# Designing a minibinder against a small secreted protein

An exposed β-strand poses a particular chemical problem: its backbone can hydrogen-bond to a partner strand, but water offers the same bonds. A binder must therefore also cover nearby nonpolar groups and accommodate the surrounding charges. Here the target was a small secreted protein, and the binder was a 64-residue miniprotein.

Target sequence: MLPSTLTLLSLALSAVAQLSNLTTPNLNLTALSARDGESTLECWQLANPFQQTTESGITGSLQLSLGELANASYSVVPARFDGGFHHAPAFQYVLFISGLVHISLYKGKDEAWIQGGKYGLIIAADTADRTTHGHLTRYPSAADTVAVSLPIKDRDGFKYSVLHQGPCTEDEVVGL

Starting binder: MARRGFLFDLEDLSEEDFEAIIEEMIETAEKNEDDELVEELREVLKEGKGKHFLFFKRFYKSKY

Structure prediction before any mutation:
């Protein structure tokens, strides 16, 4: 028996529902934040959702504007490097392209291990005006860690919600 | 209570990087005087990445 028009329509509607889910998700990022004068790890959801773009070369892809950024920097951190406690130098995105990062705190036991690549984008917001001690970063990989720092121009206009205390989970970041 | 993010794919880690993560966890467990966890992590370190995929996956959800 050939599939009915109702069966074909049902399959088509299911496919549309899948595409709709892909066009509405928000970006979740682990963030270094501040509470009561000390650095924290939180999971932030950025306020603007992904949109399907009409941009030539990637038409139909999910895209989110990261906004205006200031002068960026590219860093090569040596293998097995201890960065020590420090503040975020600016309110910024940090993209770990490759390598391995371990972030921990002066106060509290929250921590994150981050492999460069698809998990590598975080926000650092614990600038010196907000925290006393900053955060501890170590780079335990046998390889160099490569990072790009992307300062965010409009801190006051940056909109997000805090999903929870502690870093994002793997599924929160990758399972858009 | 510690909230831990394990933001990596175990299959993509080199053996050396897996060992480095476990060594960092041992250091923390020693500082916290958690002798039982230290012993468990030392066994993981001895046996390497490939034999402990299920253990490490459970570890994401329970303690370290």
């Amino acid at each position: 028996m050939l599939p009915s028009t109702l069966t074909l329509l049902s399959l088509a509607l299911s496919a549309v529902a899948q595409l709709s889910n892909l066009t509405t998700p928000n970006l979740n990022l682990t963030a270094l934040s501040a509470r009561d004068g000390e650095s924290t790890l939180e999971c932030w959801q950025l306020a603007n959702p992904f949109q399907q773009t009409t941009e030539s070369g990637i038409t139909g892809s999910l895209q989110l504007s990261l906004g205006e950024l200031a002068n960026a920097s590219y860093s090569v951190v040596p293998a097995r490097f201890d960065g020590g406690f420090h503040h975020a130098p600016a309110f910024q995105y940090v993209l770990f392209i490759s390598g391995l990062v371990h972030i921990s705190l002066y106060k509290g036991k929250d921590e994150a291990w981050i492999q460069g690549g698809k998990y590598g984008l975080i926000i650092a917001a614990d600038t010196a005006d907000r925290t006393t001690h900053g955060h501890l970063t170590r780079y335990p990989s046998a390889a160099d860690t490569v990072a790009v720092s992307l300062p965010i121009k409009d801190r006051d206009g940056f909109k997000y919600s805090v999903l929870h205390q502690g870093p994002c989970t793997e599924d929160e970041v990758v399972g858009l | 209570m510690a909230r831990r993010g394990f933001l990596f794919d175990l299959e993509d880690l080199s053996e050396e990087d897996f060992e480095a993560i476990i060594e960092e966890m041992i250091e923390t467990a020693e500082k916290n005087e958690d002798d039982e966890l230290v012993e468990e992590l030392r066994e993981v370190l001895k046996e390497g990445k490939g034999k402990h995929f299920l253990f490490f996956k459970r570890f994401y959800k329970s303690k370290y």

All structures and binding effects were computed rather than measured, and may be mistaken. Each variant was built on the running best, initially the starting binder, and compared with it. Edited residues always belong to the binder.

## The N-terminal strand and first helix

The first variant combined Arg3 to Tyr and Ile21 to Phe. Arg3, in the binder's strand, formed a salt bridge with target Asp110, while Ile21, in the first helix, lay against target Leu100 and Trp113. In this variant, predicted recognition of the target was far poorer than in the running best. Tyr3 kept the backbone hydrogen bonds but not the salt bridge, and Phe21 no longer met Leu100. Either loss could have contributed.

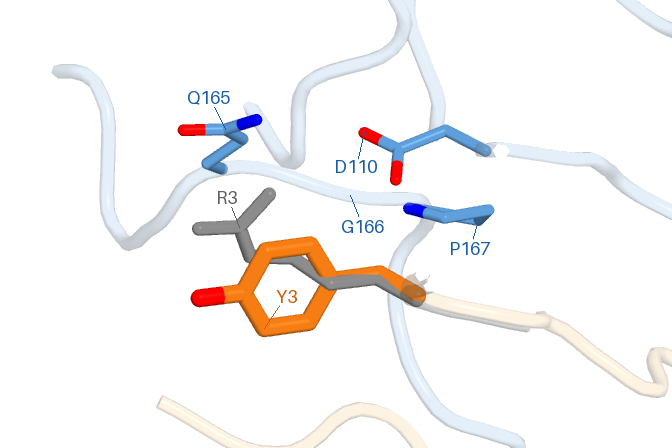
Arg3 to Tyr near target Asp110, Gln165 and Gly166, with the old side chain gray, the new one orange and target residues blue. Here and below, any dashes link polar atoms that lie close in one sampled model; the text follows the consensus of the predictions, so the two can differ.

Next came Leu13 to Phe and Met25 to Gln. Leu13, in a loop, grazed target Gln115, and the helical Met25 rested on target Trp113. With both included, the binder was predicted to underperform the running best. Phe13 gained packing against target Leu100 and Gln115, and Gln25 still met Trp113. A polar amide may have covered the indole less favorably than methionine did.

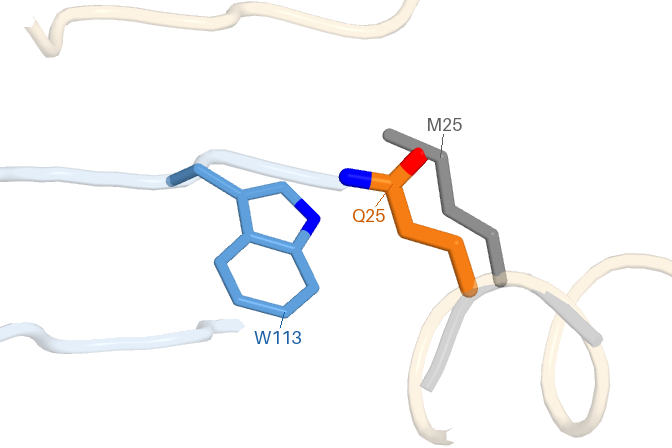
Met25 to Gln beside target Trp113.

Gly5 to His, Glu24 to Trp and Tyr64 to Asp were introduced together. Gly5 paired through its backbone with target Glu111 and Trp113, Glu24 bonded to target His102 and Arg138, and the terminal Tyr64 had no stable contact. With the running best as the baseline, these edits sharply lowered predicted affinity. No reliable binding arrangement emerged, so crowding by the new rings remained only a possible explanation.

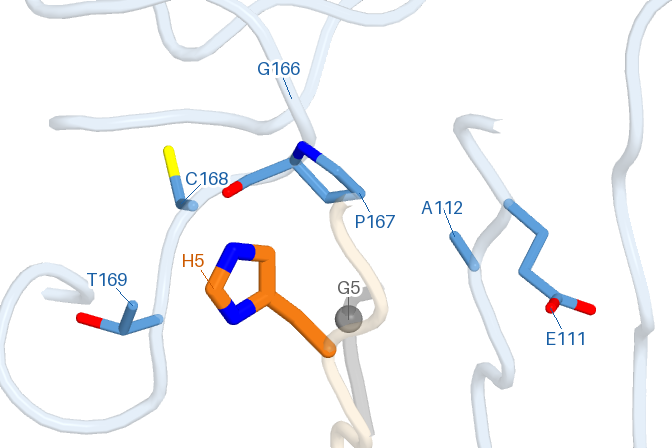
Gly5 to His near target Glu111, Ala112, Pro167 and Thr169.

Arg4 to His removed a strand residue's salt bridge with target Glu111, and Ile21 to Glu replaced the side chain covering target Leu100 and Trp113. The takeaway for this pair was that predicted binding deteriorated greatly. Again the binder could not be placed with confidence. A carboxylate would plausibly be costly to bury on that nonpolar patch.

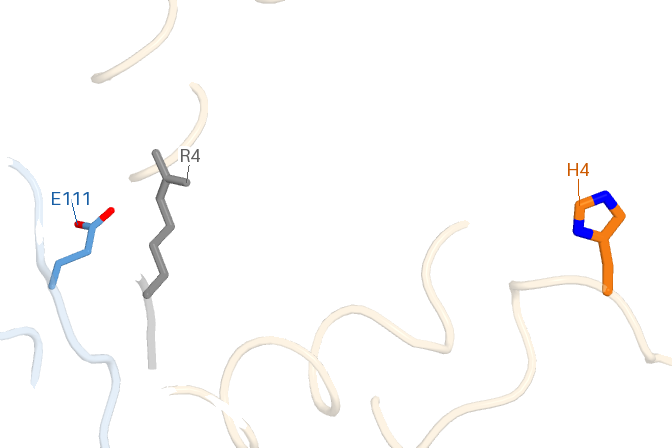
Arg4 to His beside target Glu111, with the variant superimposed on the earlier design's pose.

## The strand and adjoining loop

Leu7 to Phe accompanied Asp9 to Ser. Leu7 lay against target Ile114, Tyr119 and Thr169, and Asp9 made a salt bridge to target Lys118 and a hydrogen bond to target Tyr119. Modelled recognition in this variant was poorer than in the running best. Phe7 reached further, to target Pro167, Cys168 and Val173, but Ser9 kept only a backbone bond to target Gln115. The lost polar contacts may have outweighed the added packing.

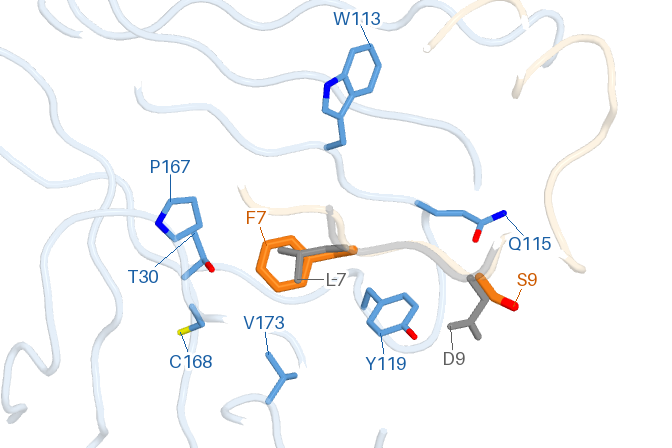
Leu7 to Phe and Asp9 to Ser near target Gln115, Tyr119, Pro167 and Val173.

Asp9 to Ser recurred with Gly5 to Ile and Phe8 to Met. Gly5 had offered only backbone bonds, and Phe8 rested on target Trp113 and Gln115. Carrying these edits, the binder was expected to fall short of the running best. Ile5 preserved strand pairing and added contact with target Pro167 and Thr169, while Met8 kept its predecessor's partners. Ser9 again lost target Lys118 and Tyr119, suggesting a shared cause with the preceding variant.

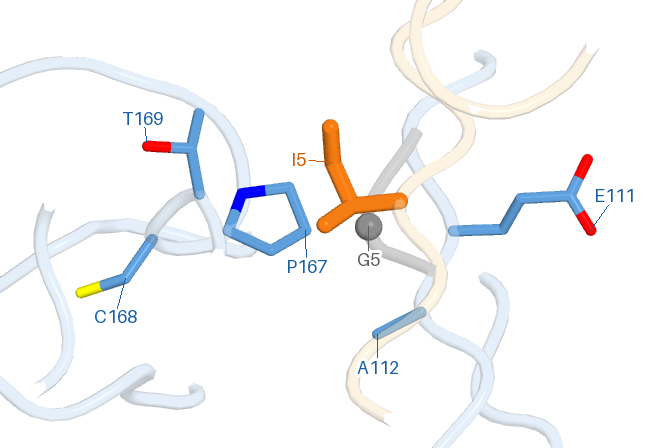
Gly5 to Ile near target Glu111, Pro167 and Thr169.

## The margins of the interface

Met1 to Glu and Tyr60 to Gln altered residues that only brushed target Asp110 and Glu170, respectively. Relative to the running best, the pair raised predicted affinity, and both edits were carried forward. Neither new side chain made substantial contact. However, binder Lys57 gained a salt bridge to target Glu170, and the backbone of binder Asp12 bonded to target Gln115, so the benefit may have been indirect.

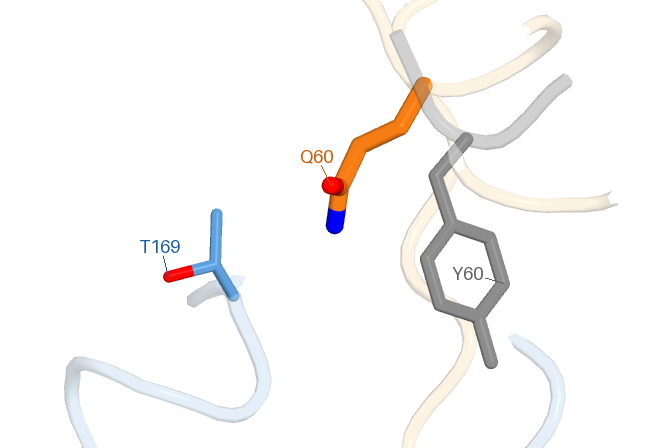
Tyr60 to Gln near target Thr169, with the old binder superimposed on the new pose.

Glu1 to Ala, Asp12 to Tyr and Glu16 to Asp followed. Glu1 skimmed target Asp110, Asp12 made its backbone bond to target Gln115, and Glu16 leaned on target Ala142 from the first helix. Here predicted binding deteriorated markedly. Tyr12 lost the backbone bond, Asp16 made no lasting contact, and binder Asp17 lost its hydrogen bond to Ala142. This end of the helix may have become less well anchored.

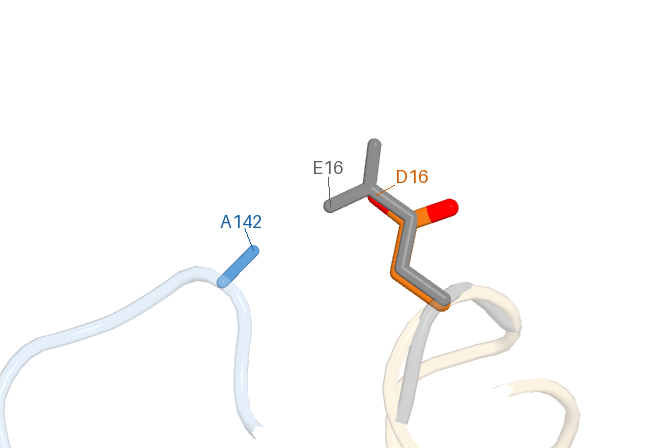
Glu16 to Asp near target Ala142.

Arg3 to Gln, Asp9 to Glu and Glu16 to Lys changed the partners of target Asp110, Lys118 and Ala142, respectively. Predicted recognition in this variant was much poorer than in the running best. Glu9 preserved its salt bridge, but Gln3 lost the one to Asp110, along with packing against target Gln165 and Gly166. Lys16 found no stable partner. Positions 3 and 16 thus seemed the likelier causes.

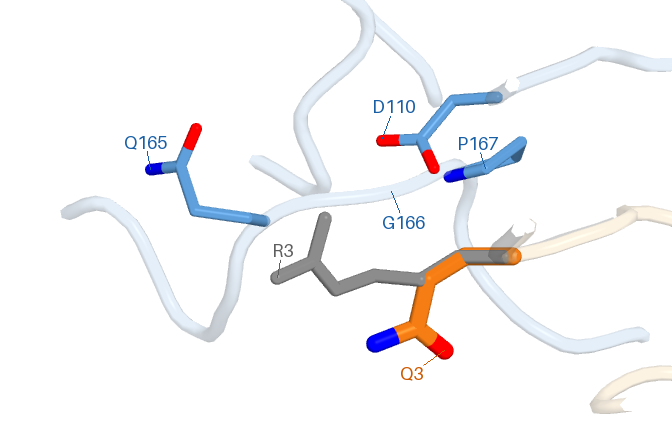
Arg3 to Gln near target Asp110, Gln165 and Gly166.

## The surface around target Trp113

Phe6 to Ile, Ala20 to Gly and Ile21 to Val each reduced a nonpolar side chain. Phe6 had touched target Trp113, Ala20 target Pro140, and Ile21 both Trp113 and target Leu100. With these included, the binder was predicted to trail the running best by a wide margin. Ile6 and Val21 still met Trp113, but Val21 missed Leu100 and Gly20 scarcely reached Pro140. Looser packing was a likely cost, and glycine may also have destabilized the helix.

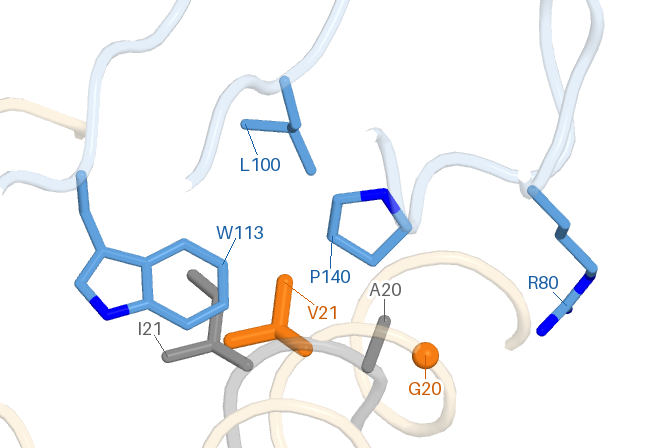
Ile21 to Val and Ala20 to Gly near target Leu100, Trp113 and Pro140.

Leu7 to Asn, Phe8 to Tyr and Asp17 to Glu were combined. Leu7 had nestled against target Ile114 and Tyr119, Phe8 covered target Trp113 and Gln115, and Asp17 hydrogen-bonded to target Ser141 and Ala142. Against the running best, the set greatly lowered computed affinity. Tyr8 kept its contacts, Asn7 bonded to the Tyr119 backbone, and Glu17 switched to Gln115. Binder Asp9 lost target Lys118 and Tyr119, so the new bonds apparently did not repay the rearrangement.

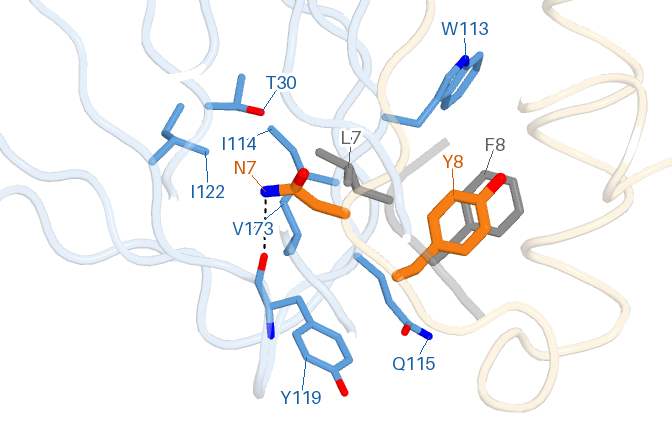
Leu7 to Asn and Phe8 to Tyr near target Trp113, Ile114, Gln115 and Tyr119.

Phe6 to Asn and Glu16 to Ser replaced residues resting on target Trp113 and Ala142, while Glu24 to Asp shortened the partner of target His102 and Arg138. The takeaway was that predicted binding deteriorated. Asn6 and Ser16 made only marginal contact. Asp24 lost both polar partners and lay against Trp113 near target Glu111, where like charges may have repelled.

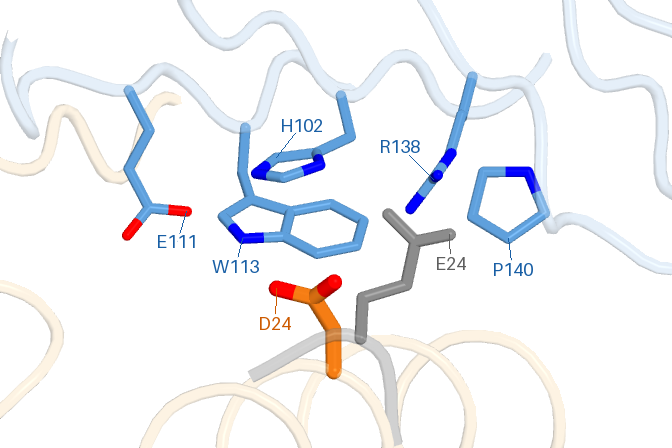
Glu24 to Asp near target His102, Glu111, Trp113 and Arg138.

## The first helix and its neighbors

Glu16 to Gln, Ala20 to Leu and Met25 to Gly changed helical residues facing target Ala142, Pro140 and Trp113, respectively. Modelled recognition in this variant was far poorer than in the running best. Leu20 still met Pro140, but Gln16 only grazed the surface, Gly25 left Trp113, and binder Asp17 lost its bond to Ala142. Both lost packing and a more flexible helix could have contributed.

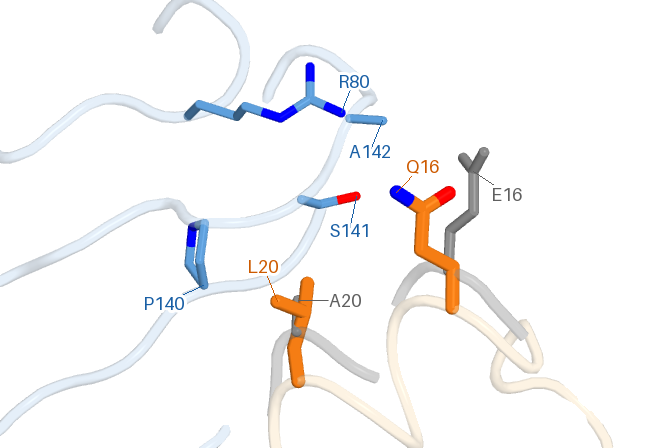
Ala20 to Leu and Glu16 to Gln near target Arg80, Pro140 and Ala142.

Thr28 to Ser came with Asp34 to Glu and Val38 to Leu. Thr28, in the first helix, lightly touched target Glu111, whereas Asp34 in a loop and Val38 in the second helix had no stable target contact. With all three included, the binder was predicted to outbind the running best, and they were carried forward. Ser28 hydrogen-bonded to Glu111, and binder Arg4 and Glu24 gained contact with target Trp113. Glu34 and Leu38 still made no steady contact but may have favored the binder's fold, so credit could not be assigned.

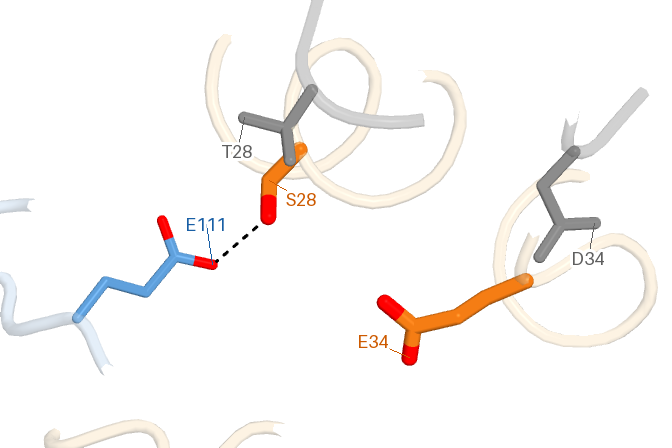
Thr28 to Ser and Asp34 to Glu, shown with target Glu111.

## The strand and helix together

Arg4 to Leu, Phe6 to Met and Glu24 to His altered residues that all now touched target Trp113. Arg4 also paired with target Glu111, and Glu24 hydrogen-bonded to Trp113 and target His102. With the running best as the baseline, the edits sharply lowered predicted affinity. Leu4 lost the salt bridge, Met6 scarcely met Trp113, and His24 traded its hydrogen bonds for one to Glu111. The indole was probably less well enclosed.

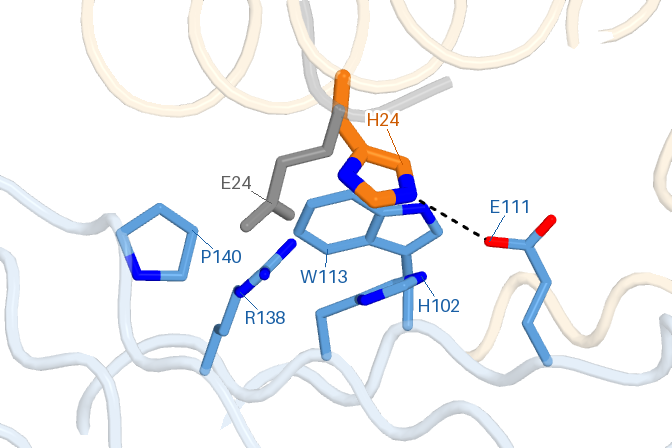
Glu24 to His near target His102, Glu111 and Trp113.

Arg3 to Leu, Asp9 to Glu and Glu16 to Arg changed residues forming salt bridges with target Asp110, Lys118 and Arg80, respectively. In sum, predicted binding deteriorated. Glu9 retained its contacts, and Leu3 kept its packing but lost the charge pair. Arg16 placed a positive charge near Arg80, which probably added repulsion.

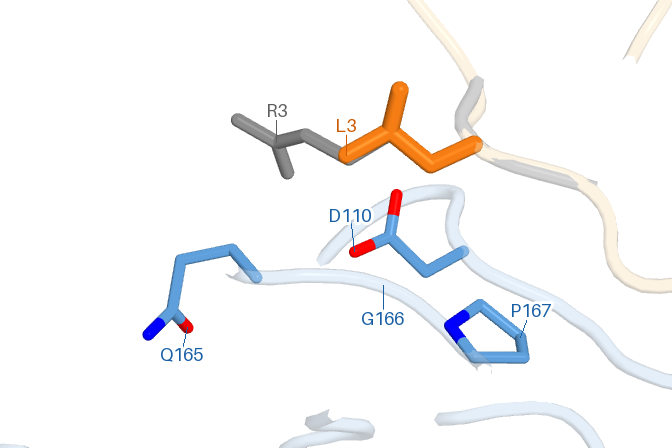
Arg3 to Leu near target Asp110, Gln165 and Gly166.

Arg3 to Ala and Glu24 to Thr shortened the side chains reaching target Asp110 and His102, respectively. In this variant, predicted recognition was much poorer than in the running best. Ala3 kept only backbone bonds, and Thr24 touched target Trp113 without hydrogen-bonding. Strand pairing apparently could not compensate for the missing side-chain interactions.

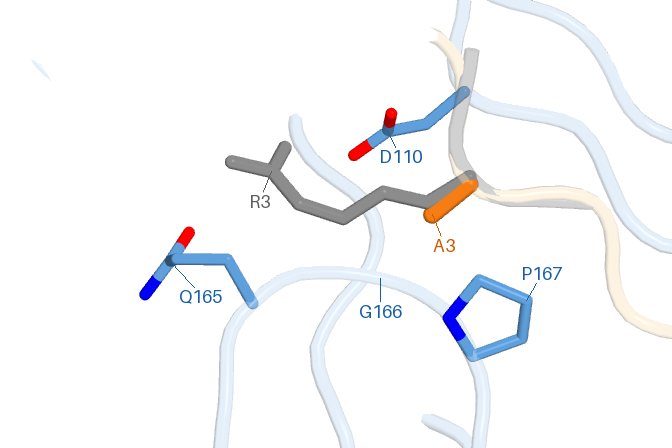
Arg3 to Ala near target Asp110, Gln165 and Gly166.

Phe8 to Met was paired with Ile21 to Thr. Both original residues covered target Trp113, with Phe8 also meeting target Gln115 and Ile21 target Leu100. With this pair included, the binder was expected to underperform the running best. Met8 extended its contacts to Leu100 and target Ile114, but Thr21 only brushed its former partners. As in the other variants at position 21, a poorer fit to this patch may have been responsible.

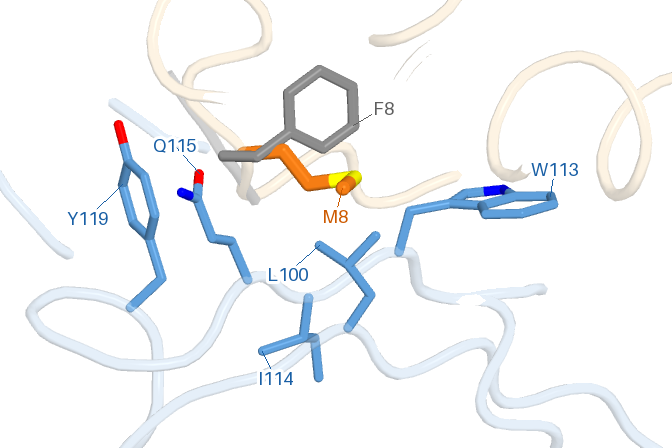
Phe8 to Met near target Leu100, Trp113, Ile114 and Gln115.

## The final interface

The best design carried Met1 to Glu, Thr28 to Ser, Asp34 to Glu, Val38 to Leu and Tyr60 to Gln. It was predicted to bind better than the starting binder, with a confidently modelled interface.

Final binder: EARRGFLFDLEDLSEEDFEAIIEEMIESAEKNEEDELLEELREVLKEGKGKHFLFFKRFQKSKY

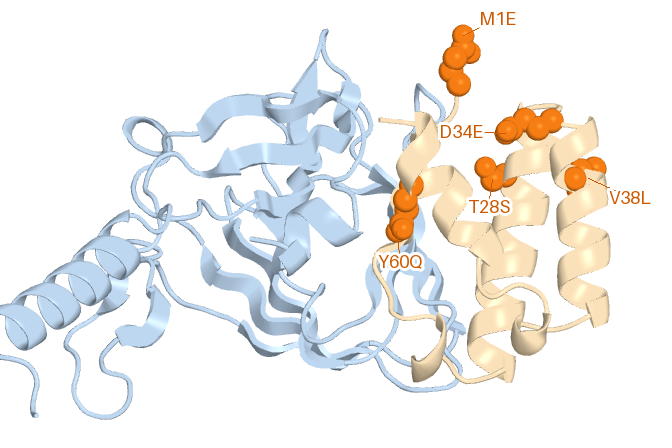
The whole final complex, with the target pale blue, the binder pale orange and side chains that differ from the start as orange spheres.

Because no edit was tested alone, preferences at individual positions remained inferences. The predictions favored a binder strand, spanning positions 3 to 7, paired with the backbone of target Glu111, Trp113 and Gln115. They favored glycine at position 5, leucine at 7, and nonpolar cover for target Trp113 from binder Phe6, Phe8, Ile21 and Met25. Isoleucine at 21 also reached target Leu100, and alanine at 20 met target Pro140.

Around this core, the predictions favored arginines at binder positions 3 and 4 for target Asp110 and Glu111, and acidic residues at 9 and 16 for target Lys118 and Arg80. Binder Asp17 suited target Ser141 and Ala142, Glu24 had the reach for target His102, and Ser28 and Lys57 supplied partners for target Glu111 and Glu170. The predictions disfavored removing the salt bridges, adding positive charge near target Arg80, placing glycine in the first helix, or making the nonpolar core smaller or more polar. The predicted gains came from edits at or beyond the margins that left this core in place.